# Fitting a minibinder to the helical face of a BON domain protein

A histidine stands out on the target, a BON domain-containing protein from Burkholderiales. The first helix, the third helix and a loop of a 65-residue minibinder all converge on it, while the binder's second helix stretches toward a tryptophan and a leucine farther along the site.

Target sequence: MRLALIALLLAGSPGADDDLPLNRFNDPFEAVSADIADCPEPRGPRITAAEARVQAHHRAERGTTCWLKGECSEPNAFRYDAGIAAALRGKLLGAAALHPSSLWFTVQGRVVYLEGCVERAEQASELETLARGLPNVQQALAIVRVGRGGALPYRRLK

Starting binder: QSKEEAEIIASVLISIVKERAKSMSPEEVKKWKEKIRKPGKELFGEFGDEEGFEIFLKKLDEVPN

Predicted starting complex, target first:
Amino acid sequence: MRLALIALLLAGSPGADDDLPLNRFNDPFEAVSADIADCPEPRGPRITAAEARVQAHHRAERGTTCWLKGECSEPNAFRYDAGIAAALRGKLLGAAALHPSSLWFTVQGRVVYLEGCVERAEQASELETLARGLPNVQQALAIVRVGRGGALPYRRLK
Amino acid sequence: QSKEEAEIIASVLISIVKERAKSMSPEEVKKWKEKIRKPGKELFGEFGDEEGFEIFLKKLDEVPN
Repeated sequence: MRLALIALLLAGSPGADDDLPLNRFNDPFEAVSADIADCPEPRGPRITAAEARVQAHHRAERGTTCWLKGECSEPNAFRYDAGIAAALRGKLLGAAALHPSSLWFTVQGRVVYLEGCVERAEQASELETLARGLPNVQQALAIVRVGRGGALPYRRLK
Repeated sequence: QSKEEAEIIASVLISIVKERAKSMSPEEVKKWKEKIRKPGKELFGEFGDEEGFEIFLKKLDEVPN
């Protein structure tokens, strides 16, 4: 009767959910266009549990800095992100510069990340400028492949 | 590694507190440190960073009024 052997094997394993890339901080992440074929979905704000533990320290810095400097009324800059995401979606959907592209955005602590594919390099800078003009946006970065084919500059979902 | 990053980050935040304190009276610094402490546990809980909060509070107590 060797029942004690099974209990020891179960005690040391991390959960399978810990290794899954999930949107663990619930950051806004949305697709806004899908014009370009062969443009895979970005991993975006999805991270493992181990990554989330390290990211938490950096989020405390980014989230608190604006308030500690006296530049924000909210003590957590990530509280602006839902409002930024709503404004950004409306602005992007109305922008001629959005097309042709296949783009997703993420908003994290008042920073906008645009990921995906554009046809023309000028679209990247135009969309960054548009996003930076929105209320409460600290910075906007386009991390995009220009044209059709070639290496992707962003992490894929799969 | 995570603890080392938390120490560095807490030091960066404290340098910001010290810079702001330069333009304050001792009584203003005292009130501001309390304003920081008051939401602090809930705030760092929102980041998922209770370890970082404990390190930050220790350093905040060392900032002179």

Every structure here is predicted, and every binding outcome is inferred from those structures, with nothing measured. Each round makes one or two substitutions in the incumbent, the best design so far.

## From His57 to Leu68 on the target

Round 1 changes the binder's Glu5 to His and Lys35 to Glu. Glu5 grazes target Val54 and His58, and Lys35 brushes target Trp67. Per the model, the pair probably impairs recognition of the target, and it is dropped. Both new side chains stay peripheral, His5 near target Val54 and His57, Glu35 near Trp67. Packing shifts elsewhere, but no contact clearly explains the decline.

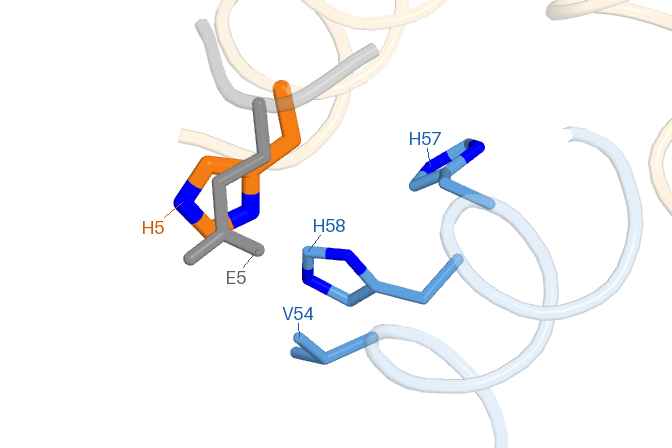
Binder Glu5 to His beside target Val54, His57 and His58, with the old side chain gray, the new one orange and target residues blue. Here and below, any dashes link polar atoms that lie close in one sampled model; the text follows the consensus of the predictions, so the two can differ.

Round 2 changes binder Trp32, which rests against target Leu68, to Leu. As modeled, this appears to impair binding severely. The variant has no reliable placement on the target. Leucine is still hydrophobic, so the missing ingredient may be the indole's bulk, either covering Leu68 or supporting the binder's own fold.

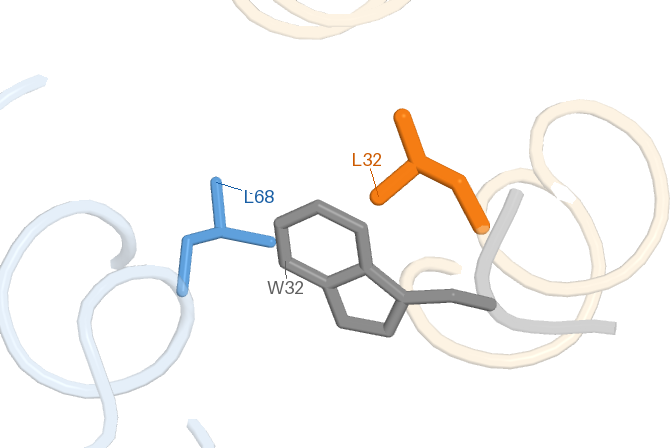
Binder Trp32 to Leu, with target Leu68.

Round 3 takes binder Arg20 to Tyr and Lys35 to Leu. Arg20 hydrogen-bonds to the backbone of target Leu68 and lies against Lys69, while Lys35 skims Trp67. This variant is predicted to bind far more loosely, with no dependable pose. Tyrosine may be unable to reproduce arginine's long, flexible reach to the backbone, though either substitution could be responsible.

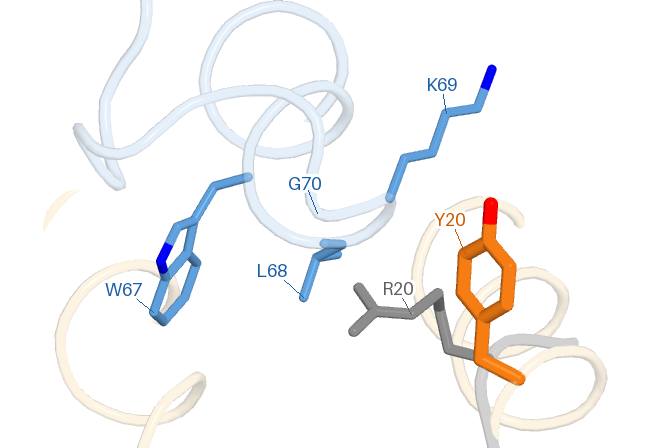
Binder Arg20 to Tyr, with the variant laid onto the earlier design's pose beside target Trp67, Leu68, Lys69 and Gly70.

Round 4 changes binder Val17 to Ile and Asp49 to His. Val17 touches target Leu68; Asp49, in the loop, meets target Ala56, His57 and Ala60 and hydrogen-bonds to the histidine. According to the prediction, the binder becomes much worse at holding the target. No trustworthy complex emerges, so crowding near Leu68 and loss of the carboxylate's bond are only possibilities.

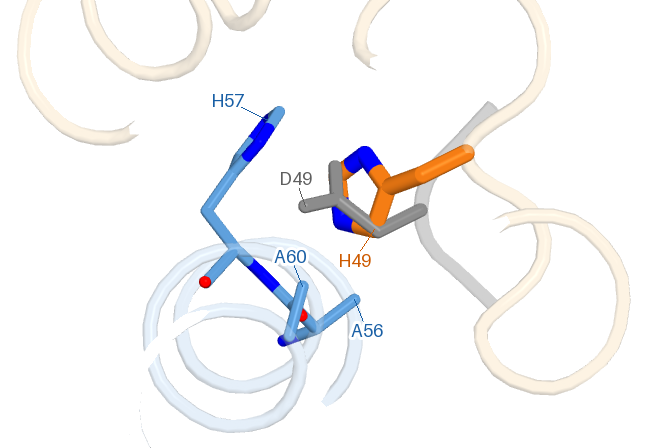
Binder Asp49 to His, with target Ala56, His57 and Ala60.

## The middle of the first helix

Round 5 changes binder Ile16, which sits against target Thr65 and Leu68, to Leu. Per the model, this probably impairs recognition, leaving the starting design as the incumbent. Leu16 keeps both neighbors and adds target Lys69, while binder Phe47 loses touch with target Gly63 and Asn76. Moving the side chain's branch point may alter how this particular binder sits.

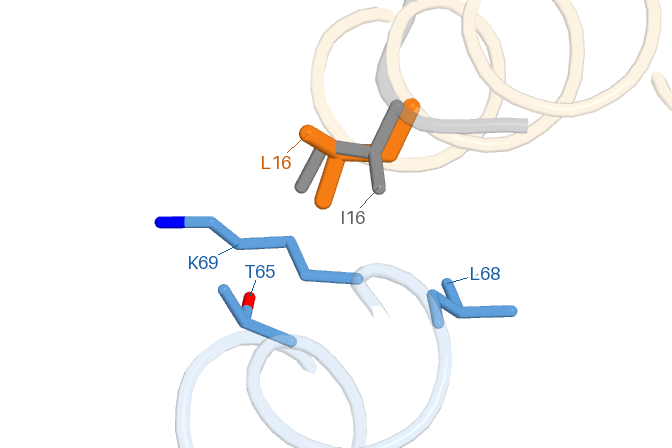
Binder Ile16 to Leu, with target Thr65, Leu68 and Lys69.

Round 6 changes binder Val12, which only just reaches target Glu61, to Asn. In the modeled complex, this appears to enhance binding greatly, and the variant becomes the incumbent. Asn12 hydrogen-bonds to Glu61. The likely advantage is that an amide can donate a hydrogen to the carboxylate, whereas valine offers only hydrocarbon. The packing shifts elsewhere match those of round 5, which points to the new bond as the difference.

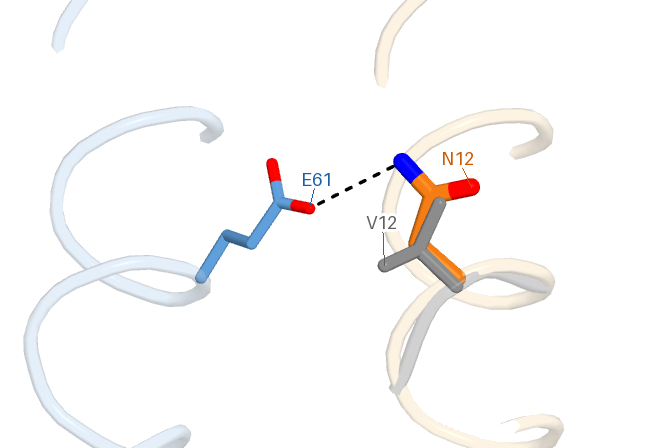
Binder Val12 to Asn, with target Glu61.

## Around the target's Ala60

Round 7 changes binder Phe47 to Trp. In the incumbent, this second-helix ring nestles among target Phe25, Ala56, Arg59, Ala60 and Phe78. The variant is expected to bind more loosely and is set aside. Trp47 picks up target Gly63 and Asn76 but gives up Phe25 and Ala56, and binder Leu43 comes off Ala60. The larger ring seems to fit this hollow less well.

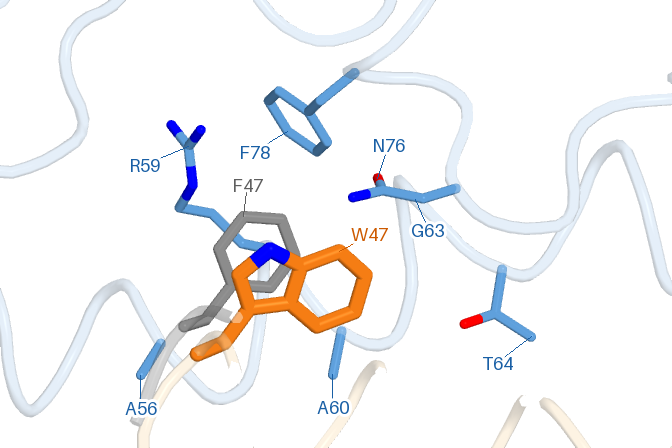
Binder Phe47 to Trp, with target Ala56, Arg59, Ala60, Gly63, Thr64, Asn76 and Phe78.

Round 8 takes binder Ile9 to Val and Phe44 to Tyr. Ile9 lies against target His57, His58 and Glu61, and Phe44 against Ala60. According to the prediction, the pair makes the binder better at holding the target, and both substitutions carry forward. Each new residue keeps the old partners, and binder Asn12 now also presses against Glu61. A shorter residue 9 might let the helix settle, but the tyrosine's contribution cannot be separated out.

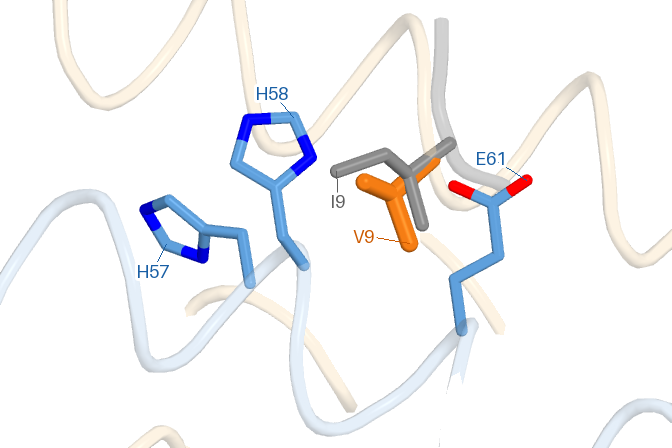
Binder Ile9 to Val, with target His57, His58 and Glu61.

## The polar edges

Round 9 changes binder Glu46 to Gln and Asp49 to Tyr. Glu46 hydrogen-bonds to target Asn76 and forms a salt bridge with Arg79; Asp49 touches target Ala56 and bonds to His57. Per the model, recognition probably suffers badly. Gln46 hardly reaches its former partners. Tyr49 covers target Ala56, His57 and Ala60 without a hydrogen bond, and binder Ser2 and Glu5 lose their bonds to the histidines. Removing both acids plausibly loosens both polar patches.

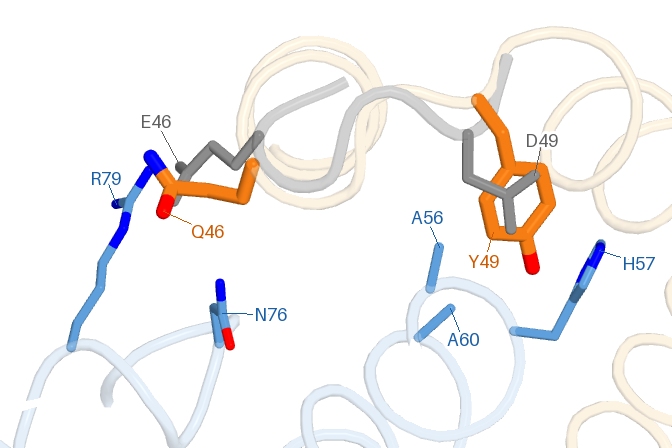
Binder Asp49 to Tyr and Glu46 to Gln, with target Ala56, His57, Ala60, Asn76 and Arg79.

Round 10 changes only binder Glu46, the partner of target Asn76 and Arg79, to Trp. The modeled substitution appears to impair binding. Trp46 instead leans on target Ala60 and hydrogen-bonds to Thr64, while binder Leu43 loses contact with Ala60, Gly63 and Thr64. The indole's new interactions apparently cannot repay a lost salt bridge and a displaced neighbor.

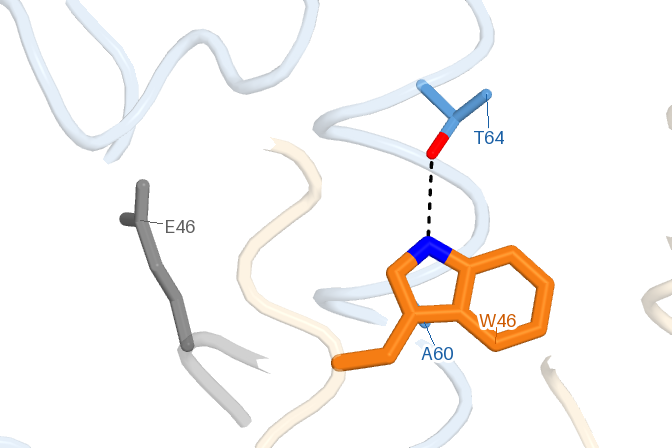
Binder Glu46 to Trp, with the old binder laid onto the new pose beside target Ala60 and Thr64.

Round 11 changes binder Ser2 to Asn. The serine hydrogen-bonds to target His57 through both backbone and side chain. The variant is predicted to bind about as well as the incumbent, which stays. Asn2 preserves that bonding and adds some packing against His57, suggesting that either small polar residue can do the job.

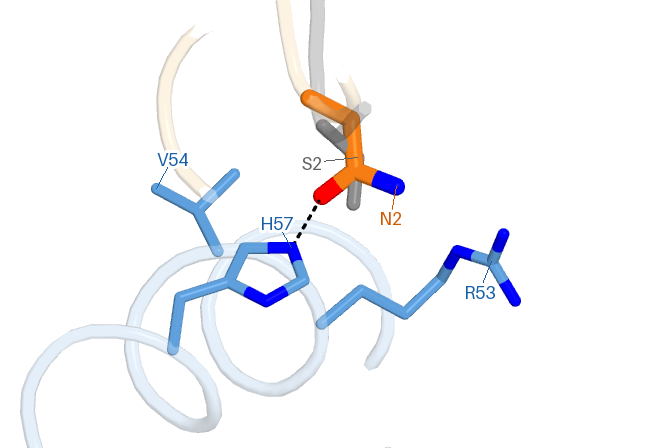
Binder Ser2 to Asn, with target Arg53, Val54 and His57.

## Along the first helix

Round 12 again changes binder Ile16 to Leu, this time with the isoleucine already touching target Lys69 as well as Thr65 and Leu68. According to the prediction, the binder is no better or worse at holding the target, and Ile16 stays. Leu16 keeps those partners, while binder Arg20 slips off Lys69. The contrast with round 5 suggests that a substitution's cost depends on the surrounding sequence.

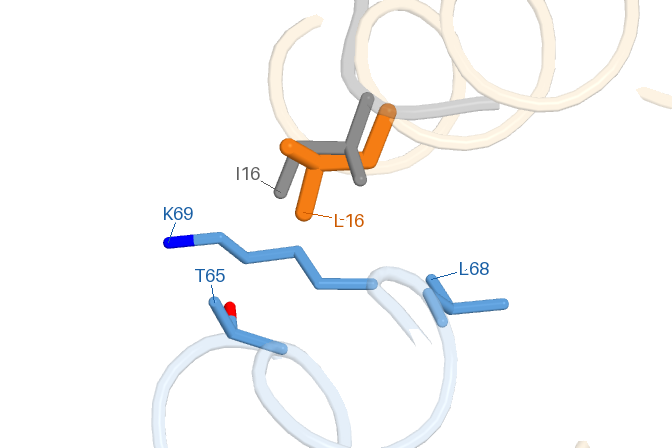
Binder Ile16 to Leu, beside target Thr65, Leu68 and Lys69.

Round 13 changes binder Asn12, which both bonds to and rests against target Glu61, to Gln. Per the model, this probably impairs recognition. Gln12 makes only glancing contact with Glu61. Since the amide is the same, the extra methylene likely carries it out of hydrogen-bonding position.

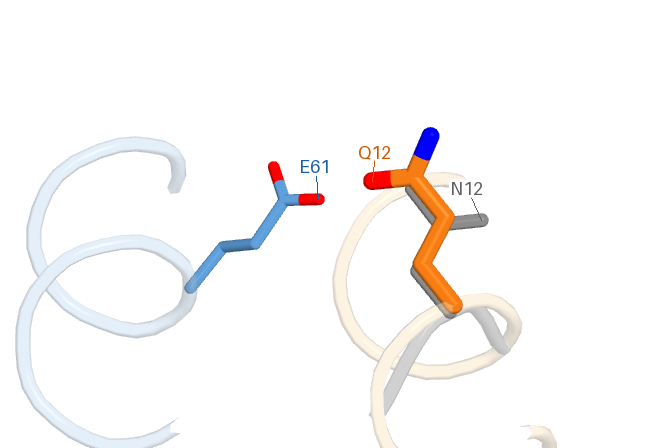
Binder Asn12 to Gln, with target Glu61.

Round 14 takes binder Val9 to Lys and Lys35 to Tyr. Val9 is tucked against target His57, His58 and Glu61, and Lys35 is at the fringe of Trp67. As modeled, the pair appears to impair binding severely. Yet Lys9 keeps those neighbors and adds a salt bridge with Glu61, and Tyr35 settles onto Trp67. Binder Glu5 does lose its bond to target His58, and confining a charged lysine may be costly, but the contacts do not explain so large a drop.

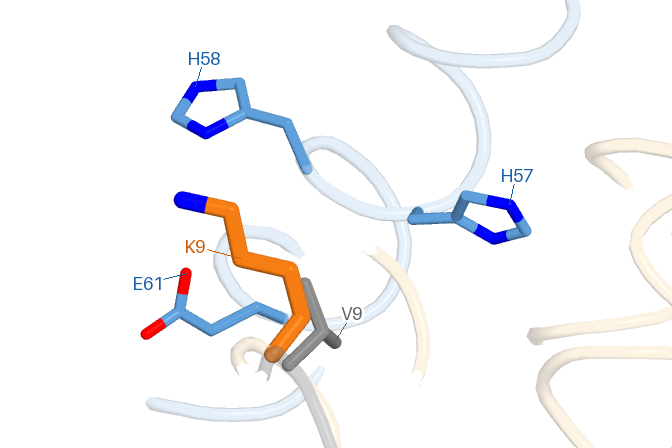
Binder Val9 to Lys, with target His57, His58 and Glu61.

Round 15 changes binder Ala6 to Gly and Glu46 to Met. Ala6 sits on target His57, while Glu46 engages Asn76 and Arg79. This combination is computed to bind more loosely. Gly6 scarcely meets His57, and Met46 only brushes target Asn76 and Phe78. The missing methyl group, glycine's low helix propensity and the lost charge could all contribute.

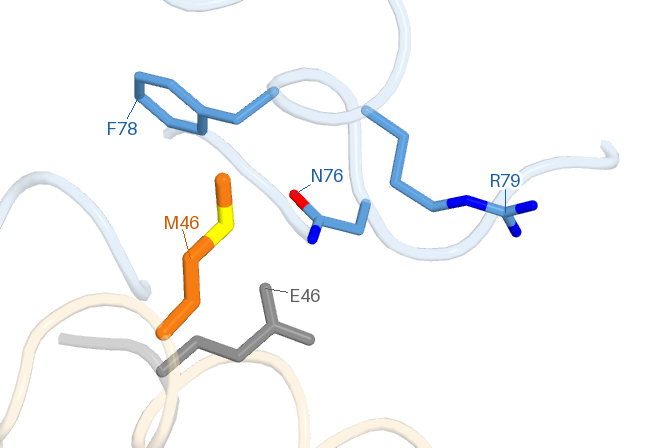
Binder Glu46 to Met, with target Asn76, Phe78 and Arg79.

Round 16 changes binder Leu13, which spans target Glu61, Thr64 and Leu68, to Lys. According to the prediction, this makes the binder far worse at holding the target. No convincing bound arrangement remains. Although Glu61 offers an opposite charge, this position probably needs nonpolar packing, and burying lysine means stripping water from its charged tip.

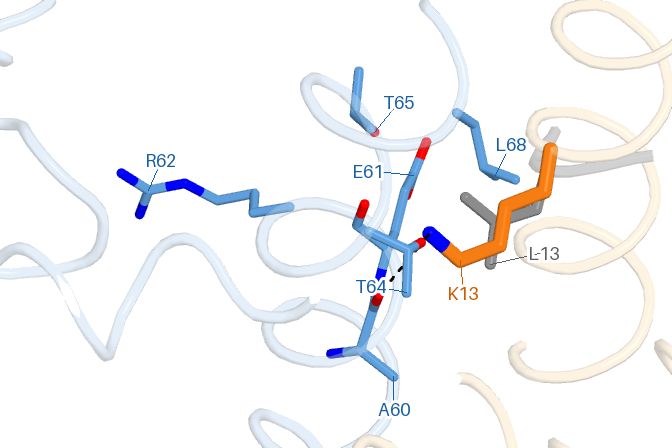
Binder Leu13 to Lys, with target Ala60, Glu61, Arg62, Thr64, Thr65 and Leu68.

## The second helix and its loop

Round 17 takes binder Pro39 to Leu and Asp49 to Tyr. Pro39 contacts target Trp67 and Pro75, and Asp49 touches Ala56 and bonds to His57. Per the model, the pair probably impairs recognition. Both replacements keep those interactions, and Tyr49 adds target Ala60, but binder Ala6 leaves His57 and binder Leu13 leaves Thr64. The added bulk may unseat the first helix, though neither substitution is tested alone.

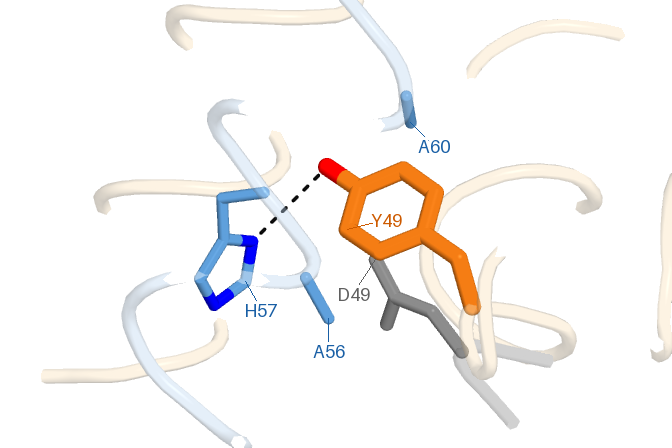
Binder Asp49 to Tyr, with target Ala56, His57 and Ala60.

Round 18 changes binder Leu43, which lies across target Ala60, Gly63, Thr64 and Asn76, to Val. The variant is predicted to bind more tightly and becomes the incumbent. Val43 keeps those partners and adds target Pro75. On the same helix, Lys35 now rests on target Trp67, Glu42 forms a salt bridge with target Arg79, and Phe47 reaches target Asn76. A shorter side chain probably lets the helix sit closer to this surface.

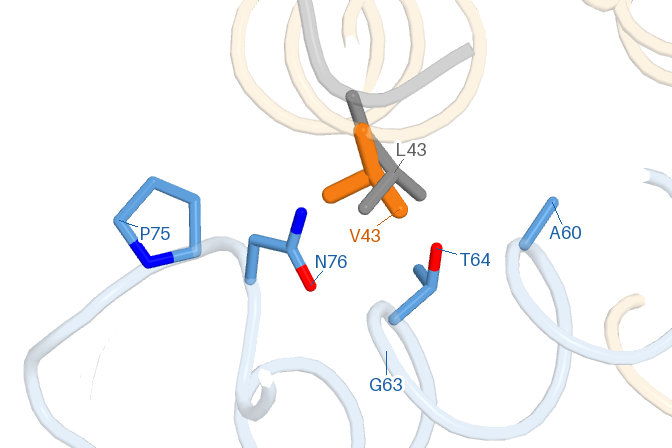
Binder Leu43 to Val, with target Ala60, Gly63, Thr64, Pro75 and Asn76.

## The whole interface

The best design overall carries Ile9 to Val, Val12 to Asn, Leu43 to Val and Phe44 to Tyr. It is predicted to bind far better than the start, with a confidently modeled interface.

Final binder: QSKEEAEIVASNLISIVKERAKSMSPEEVKKWKEKIRKPGKEVYGEFGDEEGFEIFLKKLDEVPN

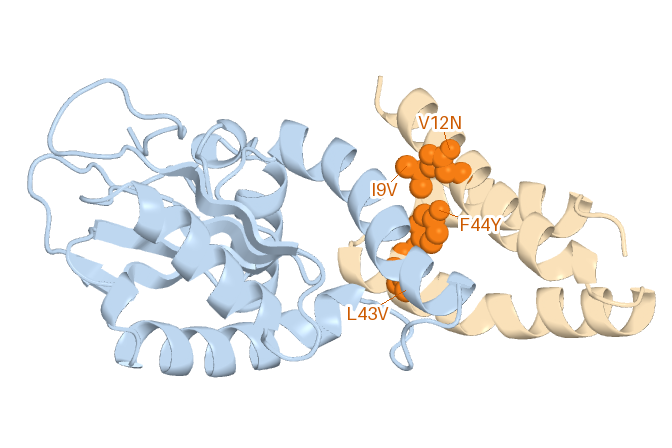
The whole final complex, with the target pale blue, the binder pale orange and side chains that differ from the start as orange spheres.

The predictions favor a binder that covers the target's Trp67 and Leu68 with hydrophobic side chains. Binder Leu13 and Trp32 have the strongest support, since a single substitution at either is very costly. Ile16, Val17, Ile36 and Pro39 complete the patch, with Arg20 bonding to the target backbone. Near target Ala60, the preference is for compact Val at binder position 43 and Phe over Trp at 47. Val9 and Tyr44 are supported only as a pair.

The favored polar contacts are specific: Asn at binder position 12 for target Glu61, an acid at 46 for target Asn76 and Arg79, and Ser or Asn at 2 for target His57. Binder Asp49 also looks worth keeping, though its replacements always come with another substitution.

The predictions argue against lysine at binder position 13, and perhaps at 9, against a longer amide at 12, and against tryptophan at 46 or 47. On this surface, a side chain that adds contacts of its own can still lower predicted binding, so its effect on its neighbors deserves equal attention.